Fifteen Steps of Redesign on a Helical Minibinder

The target is 13822_t:CDS:1, a protein from Gigasporaceae, and the sequence shown may be only one domain of it.

Target sequence: MEHLCEDMFFAALKDYQCEKYEASFEKFKKAAYKYIANSKYKDYAKYYLALHYKLGKPIKNDKKAYELFNEVTRAQSDSKYKDYAKYHLALHYKDIKNYKNAYDLFNQVAKSNSRYNDDAKYMLAKCYESGRGVGKDYKRAFDIYLDLLGGKSHYENSDKKYYNKELEDDVKFKLANCYSNGQGVAKDDNKAYQLYLDLSKSKKY

The starting binder is a minibinder of 71 residues.

Starting binder sequence: MSVRSRLGRLLAEMRADEEDPDGWSADDLENHRNGREHFERIVRIREANGRPLTDEQAEEIIRFLERLRRR

Backbone model:
Amino acid sequence: MEHLCEDMFFAALKDYQCEKYEASFEKFKKAAYKYIANSKYKDYAKYYLALHYKLGKPIKNDKKAYELFNEVTRAQSDSKYKDYAKYHLALHYKDIKNYKNAYDLFNQVAKSNSRYNDDAKYMLAKCYESGRGVGKDYKRAFDIYLDLLGGKSHYENSDKKYYNKELEDDVKFKLANCYSNGQGVAKDDNKAYQLYLDLSKSKKY
Amino acid sequence: MSVRSRLGRLLAEMRADEEDPDGWSADDLENHRNGREHFERIVRIREANGRPLTDEQAEEIIRFLERLRRR
Repeated sequence: MEHLCEDMFFAALKDYQCEKYEASFEKFKKAAYKYIANSKYKDYAKYYLALHYKLGKPIKNDKKAYELFNEVTRAQSDSKYKDYAKYHLALHYKDIKNYKNAYDLFNQVAKSNSRYNDDAKYMLAKCYESGRGVGKDYKRAFDIYLDLLGGKSHYENSDKKYYNKELEDDVKFKLANCYSNGQGVAKDDNKAYQLYLDLSKSKKY
Repeated sequence: MSVRSRLGRLLAEMRADEEDPDGWSADDLENHRNGREHFERIVRIREANGRPLTDEQAEEIIRFLERLRRR
């Protein structure tokens, strides 16, 4: 019984990873709802089903995505997908301008051992930089950006070698601005200059 | 035209781009504006101190700013 749900989940995940989104979507629906036996793979499937609705592959439905992410965060079994779902809920709250709830969830994910730990820290720094959901604090934003540039992954329950190059470039832009304008750190035009030149050597920029 | 004249024109064009940021994300607009303001200041400081940018330095800055504009 549990093996049927588990088998469906991994079949769906394979299709997802191969970008076969229609097949993946249908299989995740089956894994989430078709089988009677209680299985942790139901909650895992709900996470990916929510991603399908969020991405619009094949059909966009932000309300269903939000509801499913909420169900995943409330699941009784502990899993990495709870923190993943919290991150996506935080993005949703930011998009609807509920900045306090976005900040609270980003803060929870930033303290977790999630693959989204660094992404959540980046979003927290932006909250402090802009005063959204929390009092504006350039020093705290700068300290977080500097920590992120240190290159260490705080993601210990999965591949420790994961490195988000796109996030690194975004952090470099933020640090360059901090130094250029003296936001949270003493103004330093030379450090800003070097960070901008480093970005010009990036394949993305 | 000189490399420094090309840099000056590019900075002016970037100012104009920022007055019509249709299609830009908030982050992209912020990065574009901050990079432009920073290098406008560098140009002014170097000229005021009698140590204008070398052609090589100006070319490096132009390459960065042009990549920033490709958004």

Every structure and every binding outcome described here was computed, and none has been tested by experiment.

The first step combined D27E and H38F, both on the binder's second helix. D27 formed a salt bridge with the target's K126. H38 hydrogen-bonded to the target's S180 and lay against D189, A192 and Y196. Binding strength for the D27E, H38F variant was predicted to be higher than for the starting sequence, by a plain margin, so it became the parent sequence. E27 kept the salt bridge and added a hydrogen bond to Y122, despite sitting near the like-charged D170. F38 gave up the hydrogen bond but now also packed against Y193. A nonpolar aromatic ring probably suits a site lined by two tyrosines, though the pair of changes was not separated.

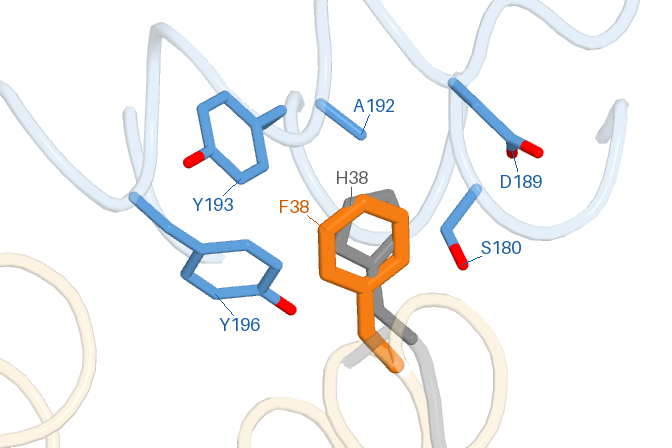
H38F beside the target's S180, D189, A192, Y193 and Y196, with the old side chain in gray, the new one in orange and the target residues in blue. Each close-up shows one of several predicted models, with close polar atoms joined by dashes; some don't hold up in repeat predictions, and the text doesn't count them.

The next step brought together N34Y on helix 2 and E60R and R67D on helix 3. N34 hydrogen-bonded to the target's N177, E60 made only slight contact with L197, and R67 hydrogen-bonded to the backbone of S200. Grafting these three changes onto the parent sequence was predicted to loosen its grip on the target severely, so the parent stayed as it was. Y34 packed on N177 and N181 without the hydrogen bond, R60 reached the backbone of L197, and D67 hardly met S200. Elsewhere, E27 exchanged its hydrogen bond to Y122 for a salt bridge with K174, and I61 lost its packing on Y193. That last loss may have contributed, but no single change can be blamed.

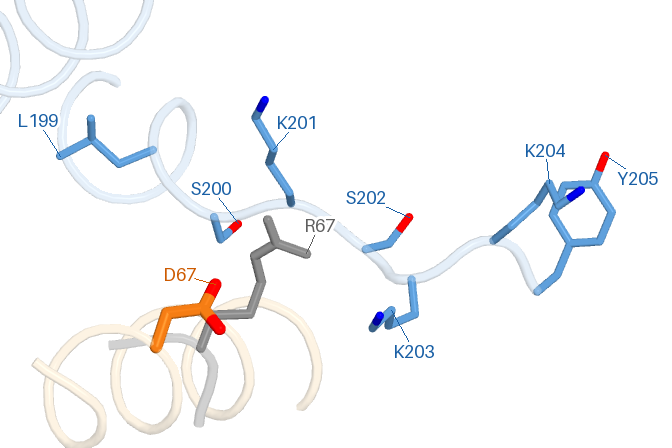
R67D near the target's L199, S200, K201, S202, K203, K204 and Y205.

Against the same parent, the following step tried N34Q, I42A and E60W. N34 held its hydrogen bond to N177, I42 packed on the target's D189, and E60 sat at the edge of L197. With these swapped in, the binder was predicted to end up far weaker, and the parent was kept. The model could not place this variant reliably, so its new contacts cannot be described. Alanine is smaller than isoleucine and would be expected to cover less of D189, which may be one part of the loss.

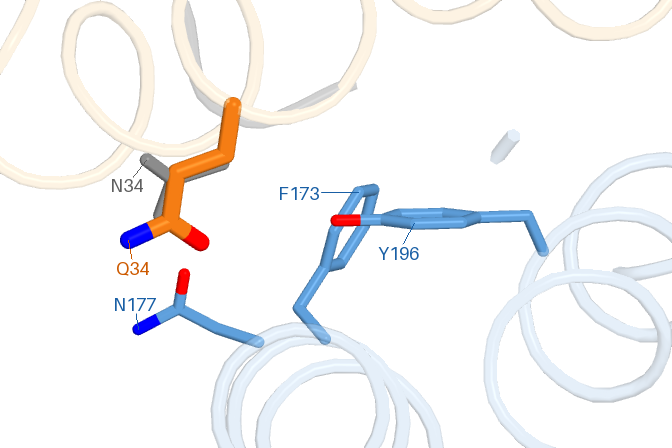
N34Q, laid onto the earlier design's pose, near the target's F173, N177 and Y196.

Next came F38I, F39M and I61Y. F38 packed on S180, D189, A192, Y193 and Y196, its neighbor F39 on the two tyrosines, and I61 on Y193 from helix 3. Under these changes, predicted affinity for the target went down sharply, and the parent sequence was retained. Again no trustworthy placement emerged. Losing two aromatic rings beside Y193 and Y196 is a plausible reason, although I61Y changed the same neighborhood.

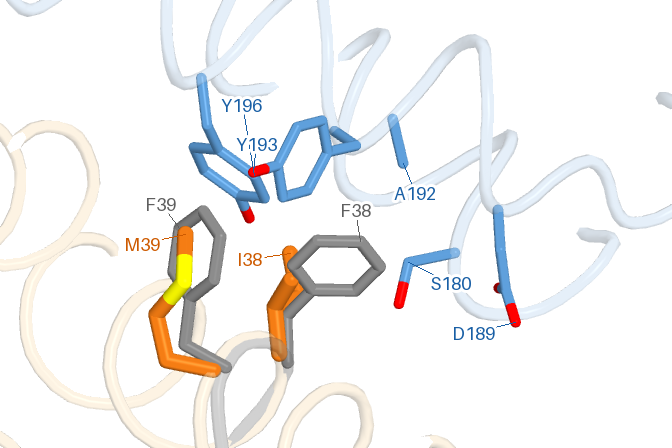
F38I and F39M, laid onto the earlier design's pose, beside the target's S180, D189, A192, Y193 and Y196.

The fifth step paired F38Y with L68E. The first adds a hydroxyl group to the ring among S180, D189, A192, Y193 and Y196; the second replaces a leucine that packed on the target's F173. Relative to the parent sequence, the pair was predicted to disfavor complex formation strongly, so neither change was carried forward. The variant's position on the target was too uncertain to read contacts from. A negative charge facing the nonpolar ring of F173 is a likely contributor, but the effect of F38Y was not isolated.

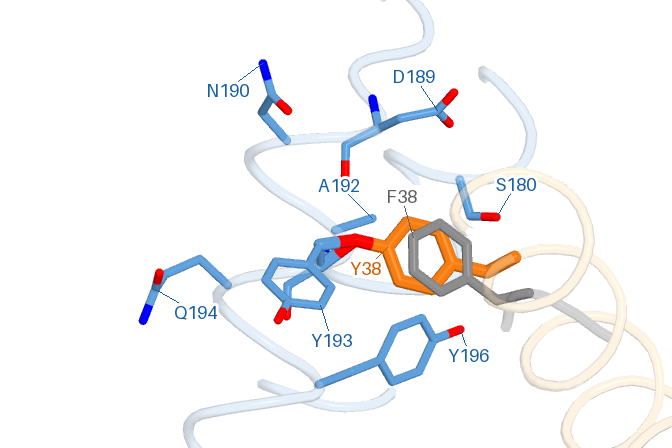
F38Y near the target's S180, D189, N190, A192, Y193, Q194 and Y196.

N34Y then returned, this time with L68I. N34 still hydrogen-bonded to N177, and L68 still packed on F173. The model estimated that this pair did not noticeably change binding, and the parent sequence stayed in place. Y34 packed on N177 and hydrogen-bonded to Q183, while I68 kept the contact with F173. Isoleucine is about as large and as nonpolar as leucine, which probably explains why position 68 accepted it. Tyrosine at 34 was evidently tolerable in this setting.

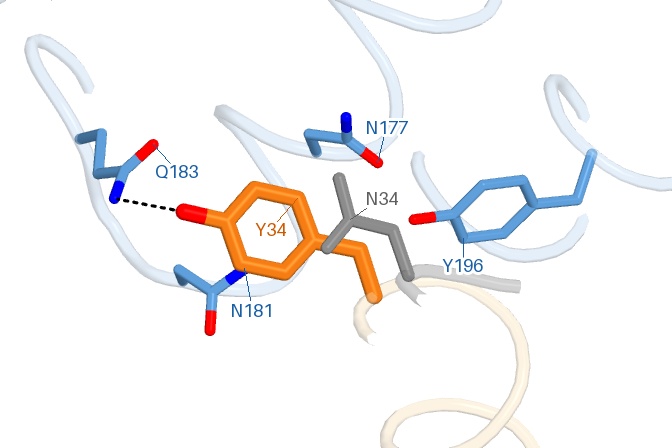
N34Y near the target's N177, N181, Q183 and Y196.

Step seven put the original residues back at two positions, E27D and F38H, and added V43I, at a position with no steady contact with the target. E27 bonded to Y122 and K126 near D170; F38 packed on S180, D189, A192, Y193 and Y196. Binding strength for the variant was predicted to be far lower than for the parent sequence, which was kept. D27 retained only the salt bridge with K126. H38 hydrogen-bonded to S180 and to the backbone of Y193, and still packed on S180, D189, A192 and Y196. The extra polar contacts apparently did not make up for the lost nonpolar ring and the lost bond to Y122. I43 still made no steady contact.

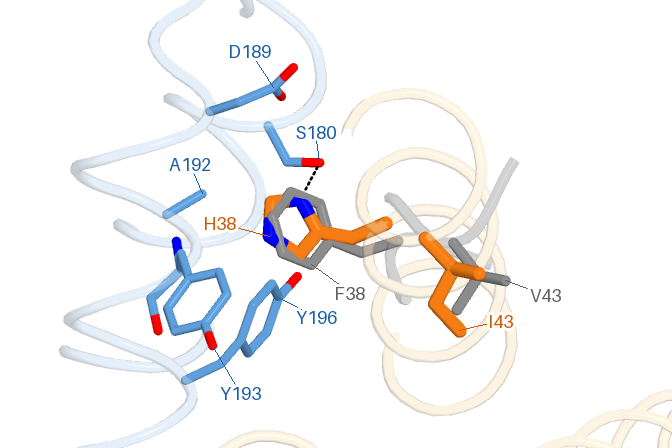
F38H and V43I, with the target's S180, D189, A192, Y193 and Y196.

The eighth step moved to helix 3 with F64L and R67A. F64 packed on F173, Y196, L199 and S200, and R67 hydrogen-bonded to the backbone of S200. Grafting both onto the parent sequence was predicted to improve its grip on the target plainly, and the result became the new parent. L64 packed on Y196, L197 and S200, and A67 rested on S200. Nearby, E60 gained a hydrogen bond to Y193, L68 reached L199, and R71 formed a salt bridge with D169. The smaller side chains may have made room for these neighboring contacts.

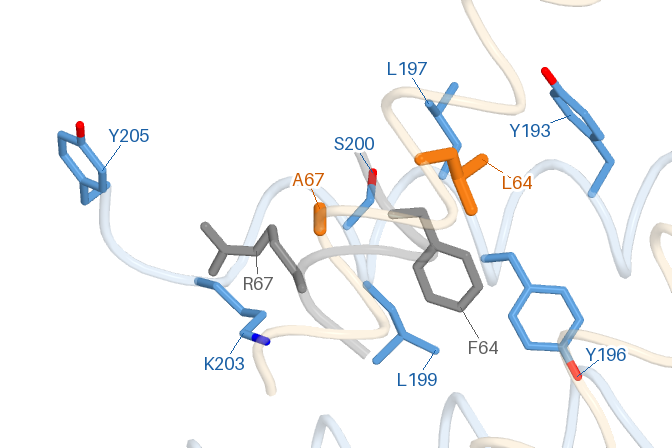
F64L and R67A near the target's Y193, Y196, L197, L199, S200, K203 and Y205.

On this new parent, R69K, R70K and R71W altered the binder's tail. R69 and R70 had no steady contact with the target, whereas R71 packed on D169 and F173, paired with D169 and hydrogen-bonded to the backbone of L199. With all three swapped in, the binder was predicted to bind about as well as the parent sequence, which was left unchanged. W71 packed on D169, F173, L199, S202 and K204, while L64 exchanged Y196 for Y193 and L68 lost L199. The broad aromatic surface of tryptophan may have offset the lost charge pairing.

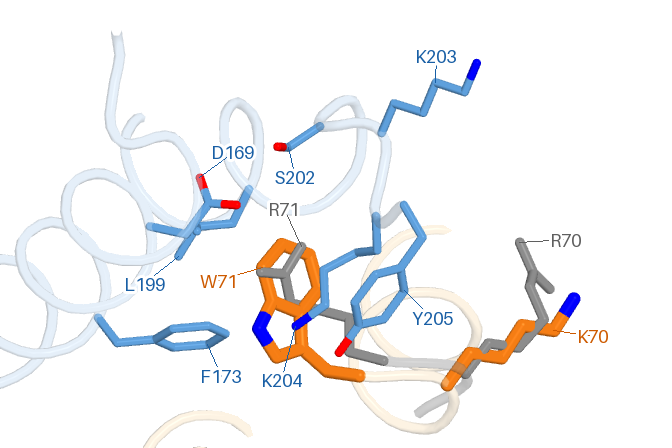
R71W and R70K near the target's D169, F173, L199, S202, K203, K204 and Y205.

R71W appeared again in the next step, now with E60Y and A67E. E60 hydrogen-bonded to Y193, A67 packed on S200, and R71 held D169. Under these changes, predicted affinity for the target fell steeply, and the parent remained. No dependable pose was available. Since R71W had just been tolerated in other company, suspicion falls on E60Y or A67E; glutamate is larger than alanine and charged, and may fit poorly against S200.

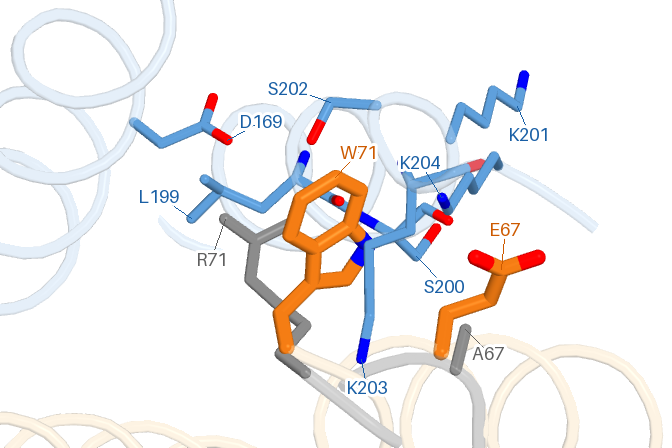
R71W and A67E, laid onto the earlier design's pose, near the target's D169, L199, S200, K201, S202, K203 and K204.

Attention then went back to helix 2 with E27H and E30M. E27 bonded to Y122 and K126, and E30 formed a salt bridge with K174 while lying near the like-charged E129. Relative to the parent sequence, the pair was predicted to disfavor complex formation by a wide margin, and it was not kept. H27 hydrogen-bonded to D170 and packed on it, M30 made no steady contact, and N34 lost its packing on N177. The likely reason is that both acidic partners of the target's lysines were gone.

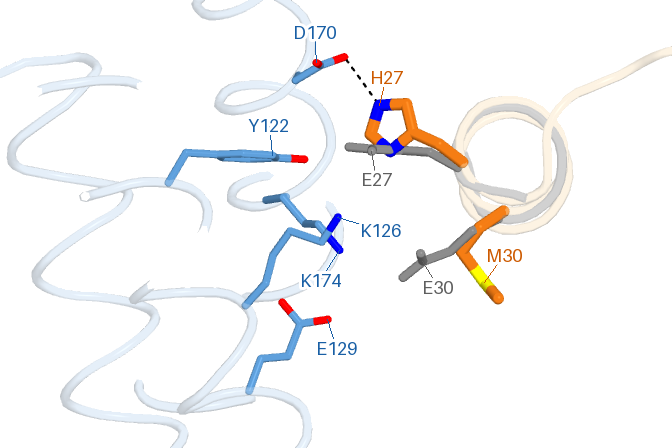
E27H and E30M near the target's Y122, K126, E129, D170 and K174.

Two neighbors on helix 3 changed next, A67Q and L68R. A67 packed on S200, and L68 on F173, Y196, L199 and S200. The model estimated that the pair greatly diminished binding, so the parent sequence stood. The placement was again unreliable. Arginine is charged where leucine had lain among largely nonpolar neighbors, a probable cause that also fits the earlier result with L68E, though A67Q may have added to it.

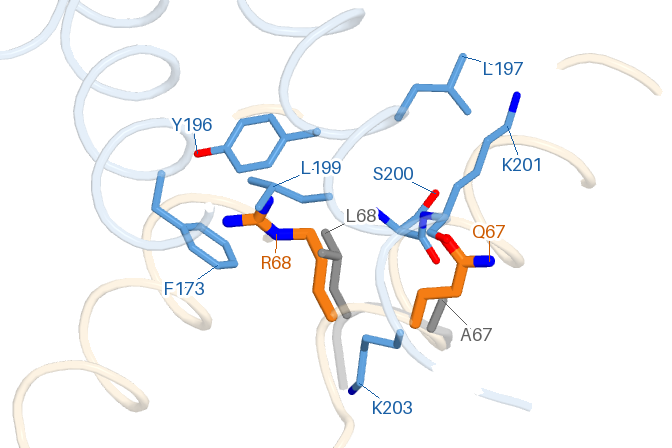
L68R and A67Q, laid onto the earlier design's pose, near the target's F173, Y196, L197, L199, S200, K201 and K203.

The following step joined G35V and I45E on helix 2 with L64I on helix 3. G35 hydrogen-bonded to Y196 through its own backbone, I45 only grazed D189, and L64 packed on Y196, L197 and S200. Binding strength for this variant was predicted to be plainly higher than for the parent sequence, and it became the new parent. V35 packed on F173 and Y196, and I64 kept its contacts and added Y193. E45 lay near the like-charged D189, which offers no obvious benefit. The added nonpolar contact at 35 and 64 is the likelier source of the gain.

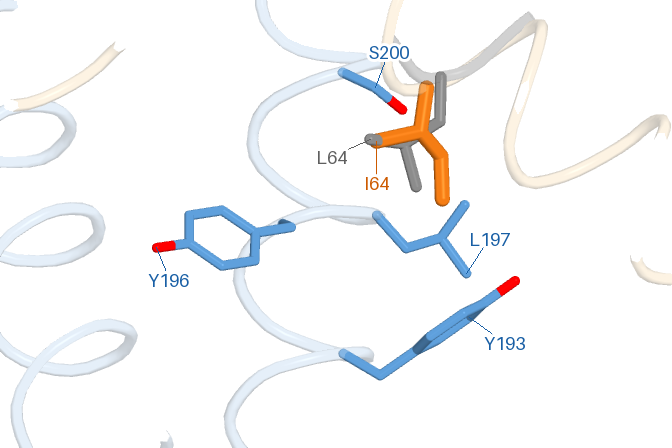
L64I beside the target's Y193, Y196, L197 and S200.

V35W, R41S and Q57F were then tried together. V35 packed on F173 and Y196, R41 paired with D189 and hydrogen-bonded to S180 and its backbone, although near the like-charged K187, and Q57 barely reached Y193. Grafting these onto the parent sequence was predicted to loosen its grip on the target drastically, and they were dropped. The binder settled in a different pose. W35 packed on S180, D189, Y193 and Y196, and F57 on F173, Y196, L199 and Y205, but S41 made no steady contact. Serine is short and uncharged, so the lost pairing with D189 may have mattered more than the new aromatic contacts.

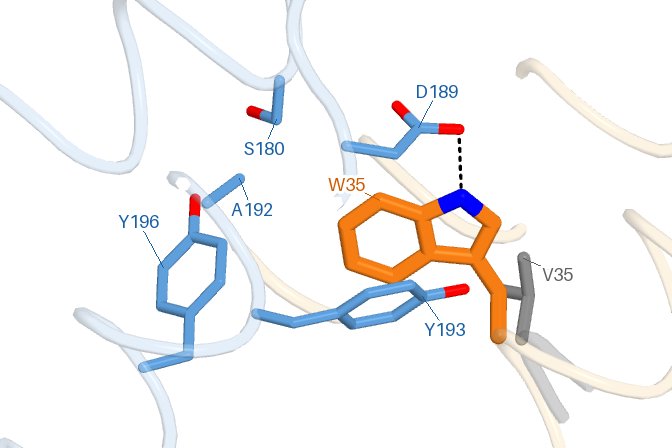
V35W, with the old binder laid onto the new pose, near the target's S180, D189, A192, Y193 and Y196.

The fifteenth step combined F38V, F39V and E60Q. F38 packed on S180, D189, A192, Y193 and Y196, F39 on the two tyrosines, and E60 hydrogen-bonded to Y193 while packing on it and L197. With these swapped in, the binder was predicted to end up much weaker, and the parent sequence was kept. The model gave no pose firm enough to interpret. Valine is smaller than phenylalanine and has no ring to set against the tyrosines, which may explain much of the loss, with E60Q a possible contributor.

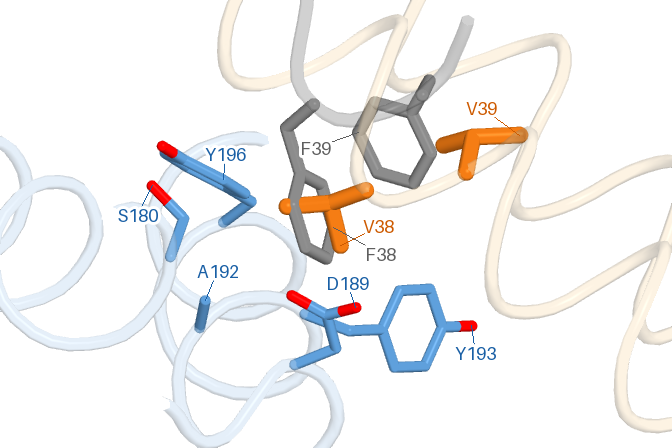
F38V and F39V beside the target's S180, D189, A192, Y193 and Y196.

The best design overall was the one reached with G35V, I45E and L64I. It differs from the starting sequence by D27E, G35V, H38F, I45E, F64I and R67A, and its binding was predicted to be far stronger.

Final binder sequence: MSVRSRLGRLLAEMRADEEDPDGWSAEDLENHRNVREFFERIVREREANGRPLTDEQAEEIIRILEALRRR

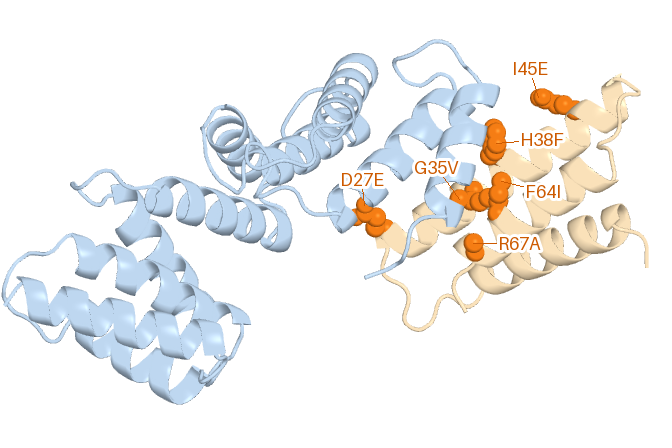
The whole final complex, with the target in pale blue, the binder in pale orange and the side chains that differ from the start shown as orange spheres.

Taken together, the predictions favor a binder that sets nonpolar, aromatic side chains against the target's Y193 and Y196. Phenylalanine at 38 and 39 served this role, and every set of changes that replaced F38 was predicted to do much worse, though always in company with other changes. On helix 3, position 68 favors a nonpolar side chain against F173: isoleucine was tolerated, while both variants with a charge there fell sharply. Position 64 accepted leucine and then isoleucine, and 67 did well with small alanine; the sets that placed aspartate, glutamate or glutamine at 67 all lost heavily. Valine at 35 appears to suit F173 and Y196, whereas tryptophan there came with a shifted pose.

Around this core, the predictions favor charges that match the target's own. Acidic residues at 27 and 30 face K126 and K174, with glutamate at 27 also reaching Y122, and arginine at 41 pairs with D189. Removing these charges is best avoided, even though their separate contributions remain unresolved. Position 34 is more forgiving, since tyrosine was tolerated in one pairing, and tryptophan at 71 was tolerated once as well. Glutamate at 45 came with a gain but lies near D189, so it is weak evidence for an acidic residue there.